# Shaping a nanobody against an actinomycete glutaredoxin

A tyrosine on a helix marks this site on a glutaredoxin from Actinomycetes. Nearby lie a β-strand and the loop that follows it.

Target sequence: MSGSQPSERSLGTVRPREHHDPRRRVTLVTAPACHLCEDAYTLLTERAEQGLLQLTVVEMQSPQGESLIARHRPPLFPMVLLDDRLLSCGRLSRGKLDRVLESPV

Starting nanobody: QVQLVESGGGLVQPGGSLRLSCAASGSVNSIDDAGWYRQAPGEQRESVASMKSDGTTNYADSVKGRFTISRDNAKNTVALQMNSLKPEDTAVYYCHALLRIGPVRKFYWGQGTQVTVSS

Co-folded model of the target and the binder:
Amino acid sequence: MSGSQPSERSLGTVRPREHHDPRRRVTLVTAPACHLCEDAYTLLTERAEQGLLQLTVVEMQSPQGESLIARHRPPLFPMVLLDDRLLSCGRLSRGKLDRVLESPV
Amino acid sequence: QVQLVESGGGLVQPGGSLRLSCAASGSVNSIDDAGWYRQAPGEQRESVASMKSDGTTNYADSVKGRFTISRDNAKNTVALQMNSLKPEDTAVYYCHALLRIGPVRKFYWGQGTQVTVSS
Repeated sequence: MSGSQPSERSLGTVRPREHHDPRRRVTLVTAPACHLCEDAYTLLTERAEQGLLQLTVVEMQSPQGESLIARHRPPLFPMVLLDDRLLSCGRLSRGKLDRVLESPV
Repeated sequence: QVQLVESGGGLVQPGGSLRLSCAASGSVNSIDDAGWYRQAPGEQRESVASMKSDGTTNYADSVKGRFTISRDNAKNTVALQMNSLKPEDTAVYYCHALLRIGPVRKFYWGQGTQVTVSS
């Protein structure tokens, strides 16, 4: 009951943004002791806090991680998927991420 | 059916106190990083307080000294003690936490709890 009420905001005809089920799903696959993974985690968390994406973090040695690695064969970590499609391997570009998040679904 | 459930919001006079609680329900192994965020009508959502899994905390300047974030790992809960409340603290407060569920960790938002500080 409580979390379903519409949010007020200053915009035209667009429906209220849903805070708990973003339209864009991002999966971050991380390796141990990986500074680029930490950088990606920080950036993606900031965007999730803004309601722009839903973030799932998967360790490379987990069953889900192993399946994703077998499927996408990333040459570098972290691996970042957007809506189950490969977005990035290695350094996650802030500009590229923001451009994709601003695109129509 | 994992979710975060906030409680403890309500109406309070300026200078009063409230304690918010955020409980992870379902088959959740642990809460890693967690935080409290708030959003007033027409405003952007802002960070209020955060706590990393190692216990490191951070607070917005506007709440330092008045708000305290804490956790109870045995109960998989995160709390926000809010003292010396001001009308400017009026907002919907949300919990945002990284929950470990078996081999994966996923961020969840709570549904929000209204805090109203009336003059």

Both chains are numbered sequentially, with no antibody numbering scheme. Every structure and outcome here comes from computation, not from an experiment.

At the start, the binder's CDR3 loop runs along the target's strand at L55 and V57, and its R100 forms a salt bridge with target E59. Binder D33 hydrogen-bonds to that tyrosine, Y41, while framework residues Y37 and W109 meet target E49 and A48. Each design makes replacements in the binder and is compared with the template, the best design so far.

## V104G + R105Y

Q: True or false: V104G + R105Y, in CDR3, makes the nanobody a weaker predicted binder.

A: True, and the template stays. V104 lies against target Q64, and R105 makes a backbone hydrogen bond with target V57, but the new design cannot be placed reliably. Glycine may loosen the loop, or tyrosine may crowd it.

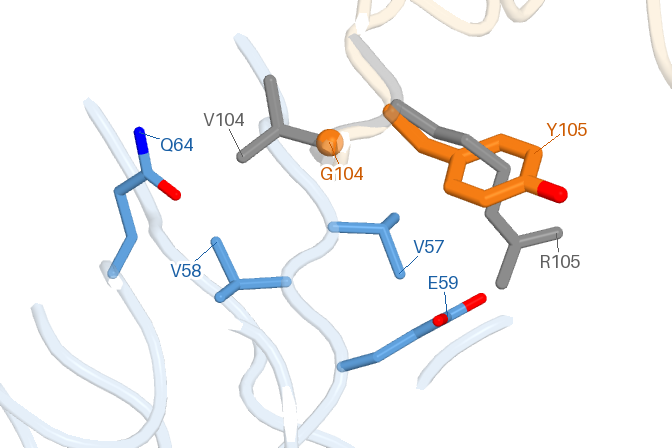
V104G + R105Y laid onto the template's pose near target V57, E59 and Q64, with old side chains gray, new ones orange and target residues blue. Throughout, dashed lines are the polar contacts of just the one model drawn; some don't hold up in repeat predictions, and the text doesn't count them.

## K106S + F107W

Q: Would K106S + F107W, in CDR3, be a gain or a loss for predicted binding?

A: Neither, so the template stands. As the pose shifts, position 106 trades target Q54 for a hydrogen bond to T56. W107 touches target T45 instead of Y41 and keeps its side-chain and backbone contacts with L55. A larger ring seems tolerated, at least beside serine.

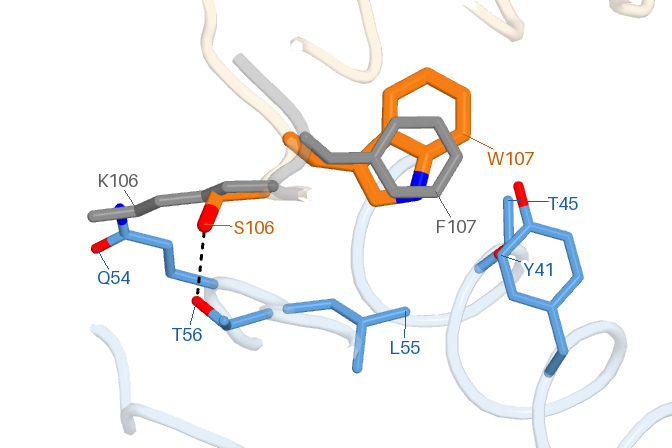
K106S + F107W with target Y41, T45, Q54, L55 and T56.

## H96N

Q: How would H96N, at the base of CDR3, change the modelled interaction?

A: It would weaken it, and is dropped. H96 rests against target A48, whereas asparagine leaves the docking uncertain. The smaller amide may cover this helix surface less well than a ring.

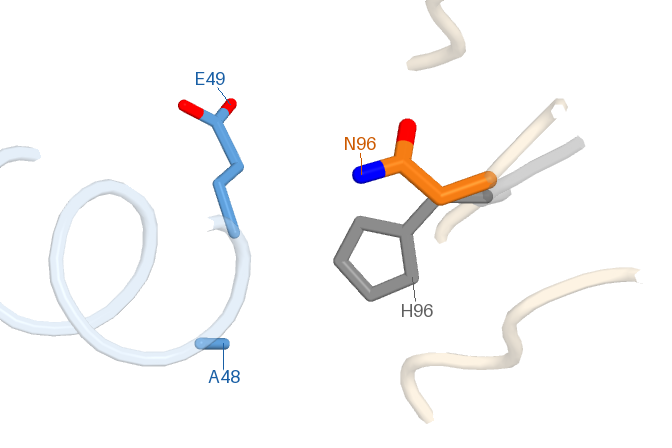
H96N beside target A48 and E49.

## L98F

Q: What would you expect from L98F, in CDR3?

A: Expect much stronger predicted binding. L98 only grazes target Y41 and V57, while F98 settles against both and against L55. The larger ring probably fills a hydrophobic gap between helix and strand.

The pose adjusts around it. Binder V104 gains target T56 and V58, F107 leaves the Y41 and L55 side chains and gains A48, and W109 loses its contact with E49. This design becomes the template.

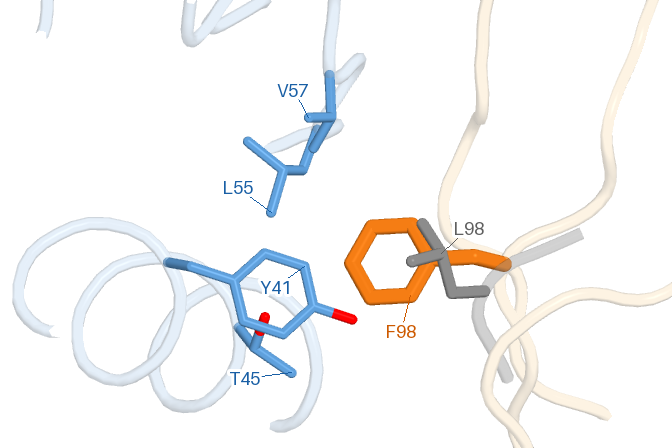
L98F among target Y41, T45, L55 and V57.

## V104N

Q: Does predicted binding survive V104N, in CDR3, intact?

A: No, it weakens, so valine stays. N104 hydrogen-bonds to target Q64 but gives up valine's contacts with T56 and V58. Binder K106 also loses target T56, and F107 trades T45 for L55, while H96 gains E49. The polar bond seems a poor exchange for nonpolar contact with the strand.

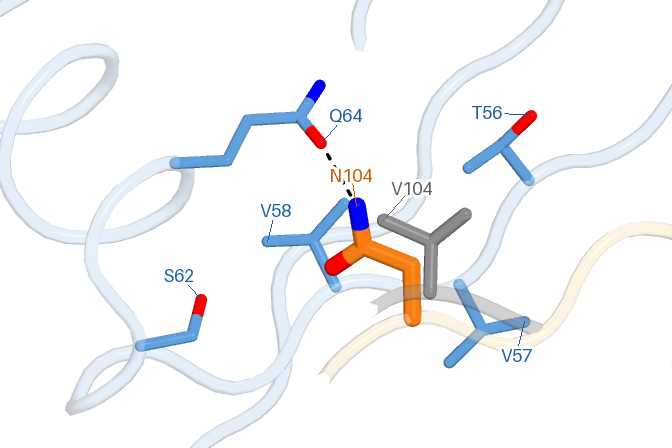
V104N with target T56, V58 and Q64.

## P103V

Q: Does P103V, in CDR3, reduce predicted affinity?

A: No, it seems steady, and the template is kept. Proline touches target Q64, while valine touches S62 and P63. One nonpolar contact apparently stands in for another.

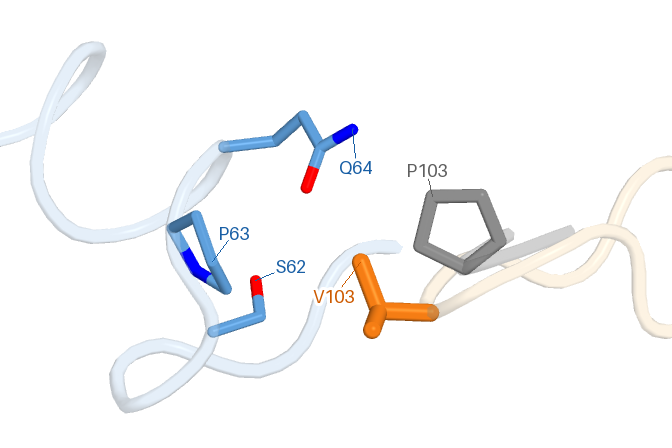
P103V near target S62, P63 and Q64.

## F98L + F107G

Q: True or false: F98L + F107G, in CDR3, weakens predicted binding.

A: True, by a wide margin, and it is discarded. F98 covers target Y41, L55 and V57, and F107 covers T45, A48 and E49. With both rings gone, no dependable arrangement emerges. F98L alone would restore the starting design, which does dock, so glycine at 107 probably adds damage of its own.

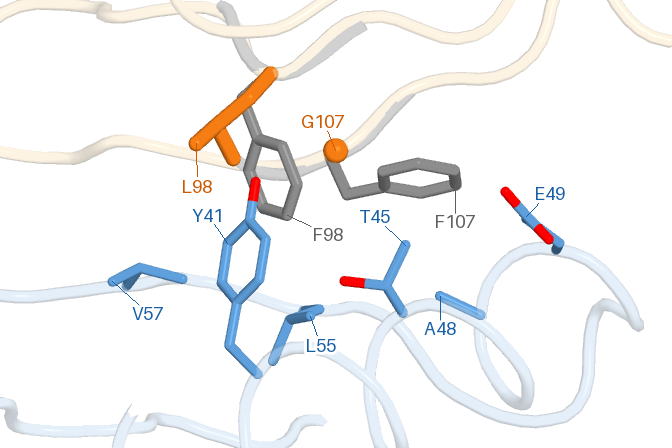
F98L + F107G laid onto the template's pose by target Y41, T45, A48, E49, L55 and V57.

## R105I

Q: Would R105I, in CDR3, be a gain or a loss in the model?

A: A loss, so arginine stays. R105 lies against target V57 and bonds to its backbone. I105 keeps that bond, adds one to L55 and touches Q54 and T56, but in a different pose. These contacts do not explain the loss, though the new placement may suit the rest of the binder less well.

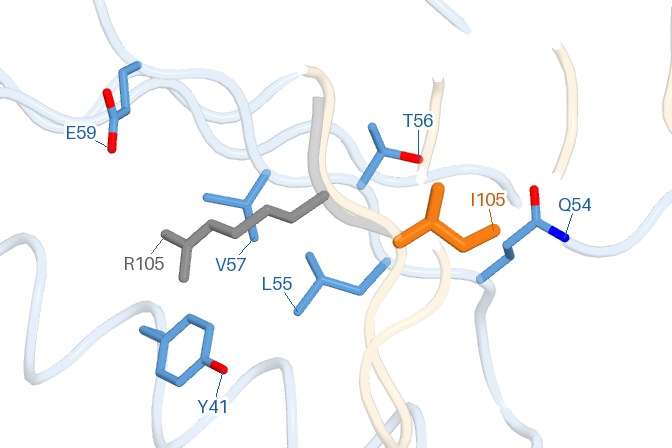
R105I along target Q54, L55, T56 and V57.

## F107H

Q: How would F107H, in CDR3, change the predicted interaction?

A: It would weaken it greatly, and is not kept. F107 spans target T45, A48 and E49 and bonds to the L55 backbone, but with histidine the complex is unresolved. Since tryptophan is tolerated in an earlier design, histidine may be too small or too polar.

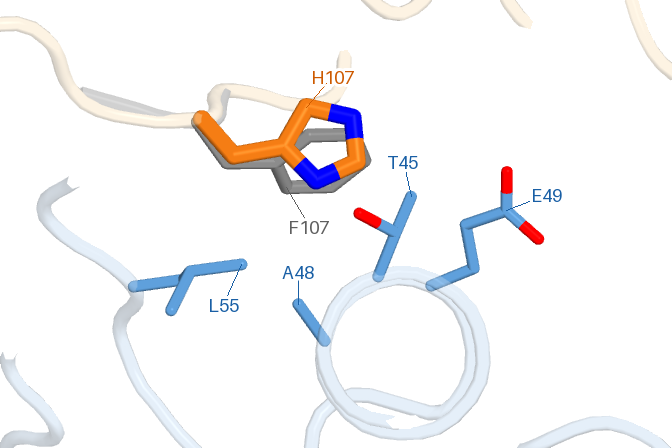
F107H laid onto the template's pose near target T45, A48, E49 and L55.

## F98W + R105L

Q: What would you expect from F98W + R105L, in CDR3?

A: Expect far weaker modelled binding, leaving the template unchanged. F98 sits among target Y41, L55 and V57, with R105 also on V57, and the new design finds no convincing position. Tryptophan may overfill the gap, or leucine may disturb the strand pairing. Neither is tested alone.

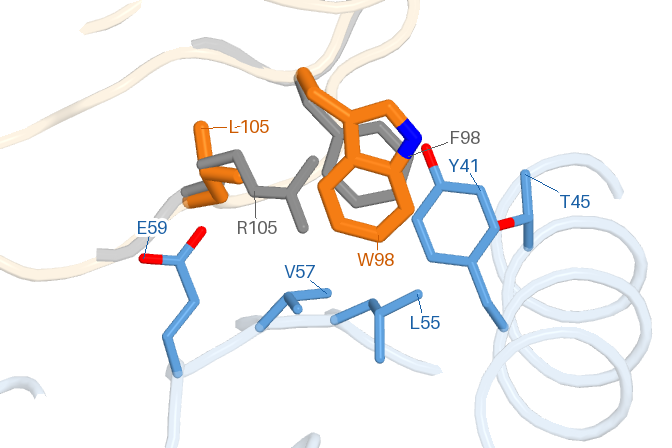
F98W + R105L laid onto the template's pose near target Y41, L55, V57 and E59.

## D33L

Q: Does computed binding survive D33L, in CDR1, intact?

A: No, it weakens sharply, so aspartate stays. D33 hydrogen-bonds to target Y41, which leucine's side chain cannot do, and the docking becomes unreliable. That bond probably helps anchor the binder.

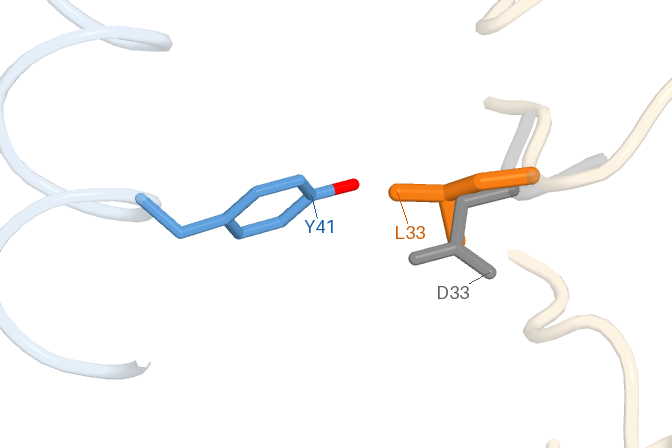
D33L laid onto the template's pose beside target Y41.

## D33F + R105G

Q: Does D33F + R105G, in CDR1 and CDR3, reduce predicted affinity?

A: Yes, it seems to fall steeply, and the pair is dropped. Phenylalanine cannot make D33's bond to target Y41, and glycine removes the side chain lying against V57. The binder's placement is again unclear, and either replacement could be responsible.

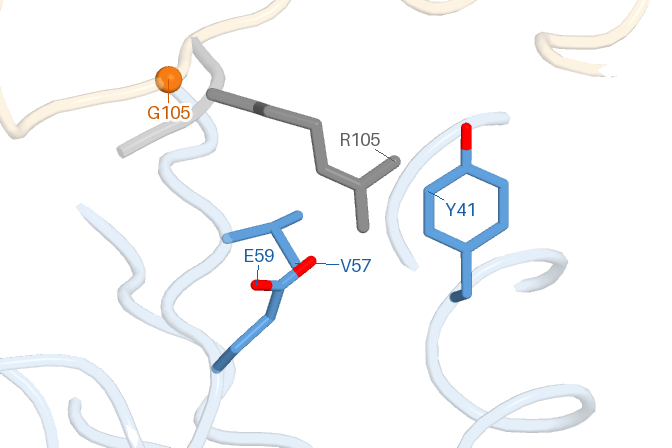
R105G laid onto the template's pose near target Y41, V57 and E59.

## P103V + Y108G

Q: True or false: P103V + Y108G, in CDR3, makes a weaker predicted binder.

A: True, far weaker, and the template holds. P103 touches target Q64, Y108 has no consistent target contact, and the new design yields no trustworthy complex. Because P103V alone is neutral, suspicion falls on Y108G. The tyrosine may support the loop's shape from outside the interface.

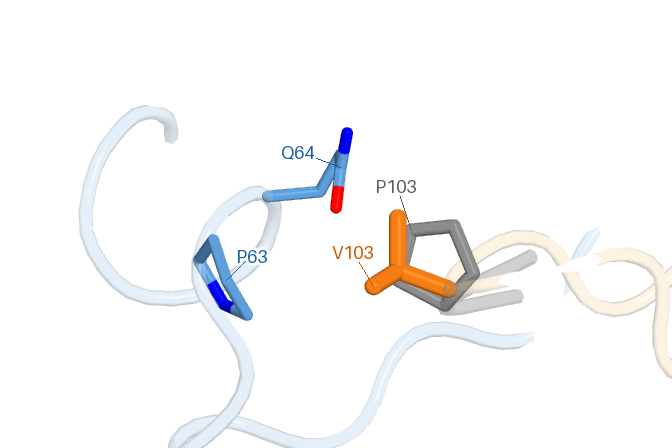
P103V laid onto the template's pose near target P63 and Q64.

## P103S

Q: Would P103S, in CDR3, be a gain or a loss for predicted binding?

A: A large gain, making this the new template. Proline rests on target Q64, whereas serine only brushes S62, P63 and Q64. The pose shifts, and binder W109 regains target E49. Serine's own contacts do not explain the gain. Since valine brings no benefit, a small polar residue may be what lets the loop settle.

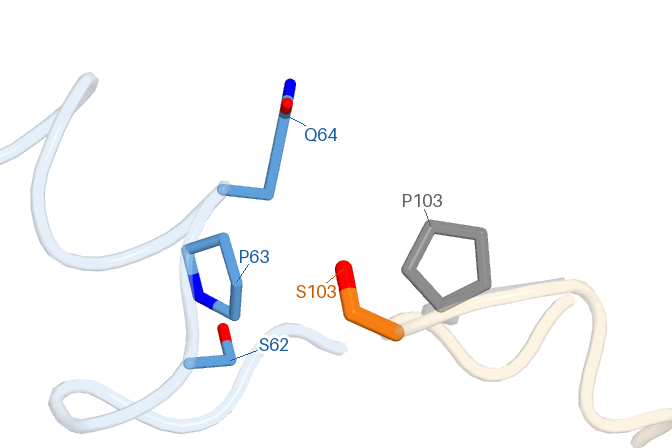
P103S near target S62, P63 and Q64.

## K106E

Q: How would K106E, in CDR3, change the modelled interaction?

A: It likely wouldn't, so the template stays. The pose moves, but lysine and glutamate both lie against target T56. That neighbour is uncharged, which may be why reversing the charge matters little.

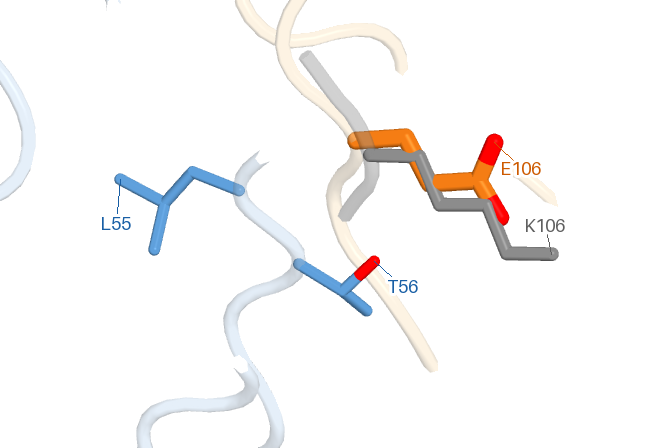
K106E beside target L55 and T56.

## D32G + K106E

Q: What would you expect from D32G + K106E, in CDR1 and CDR3?

A: Expect stronger predicted binding, and both replacements enter the template. Position 106 keeps target T56 as the pose shifts, and position 32 makes no lasting contact before or after. K106E alone is neutral, which points to D32G or the combination. The contacts offer no explanation, though glycine might ease the backbone next to binder D33.

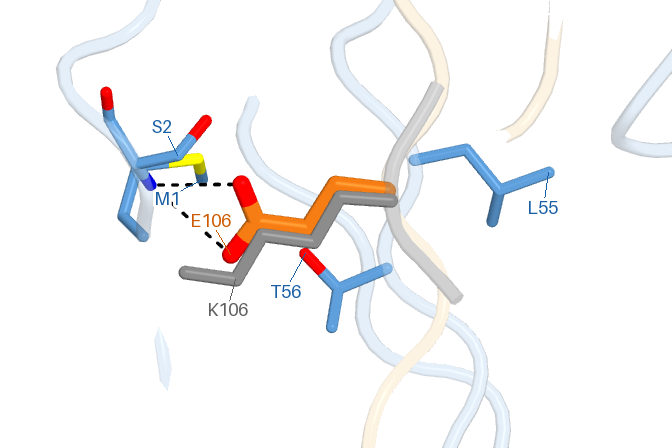
K106E with target M1, S2, L55 and T56, the old binder laid onto the new pose.

## N29D + D54G

Q: Does predicted binding survive N29D + D54G, in CDR1 and CDR2, intact?

A: Yes, about unchanged, and the template is retained. The pose shifts, but neither binder position engages the target steadily before or after, which fits the lack of effect.

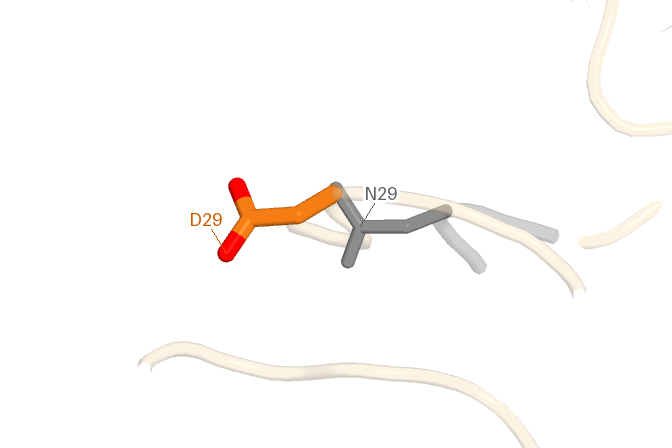
N29D, with no target residue close enough to draw.

## The final design

The best design carries D32G + L98F + P103S + K106E. It is predicted to bind far better than the start, with a confidently modelled interface.

Final nanobody: QVQLVESGGGLVQPGGSLRLSCAASGSVNSIGDAGWYRQAPGEQRESVASMKSDGTTNYADSVKGRFTISRDNAKNTVALQMNSLKPEDTAVYYCHAFLRIGSVREFYWGQGTQVTVSS

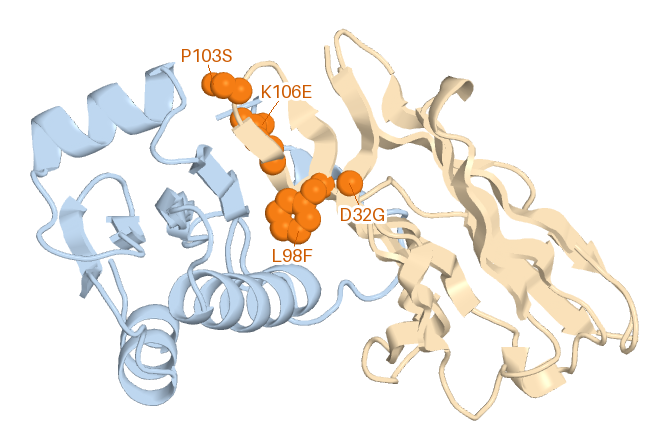
The final complex, with the target pale blue, the binder pale orange and side chains that differ from the start as orange spheres.

## What this target wants

The predictions favor phenylalanine at binder position 98, covering target Y41, T45, L55 and V57, and a large hydrophobic ring at 107 against the helix. They favor D33 as a hydrogen-bond partner for Y41. Along the target's strand, binder R105 and F107 supply backbone bonds, and V104 supplies nonpolar contact with T56 and V58. Binder Y37, H96 and W109 gather around target E49.

Shaping the loops also appears to matter: the predictions favor serine at 103, tyrosine at 108, and glycine at 32 alongside E106. Position 106 accepts either charge.

They argue against hydrophobic residues at 33, asparagine at 96 or 104, isoleucine at 105, and histidine or glycine at 107. Tryptophan at 98 is doubtful, though it is tried only together with another replacement.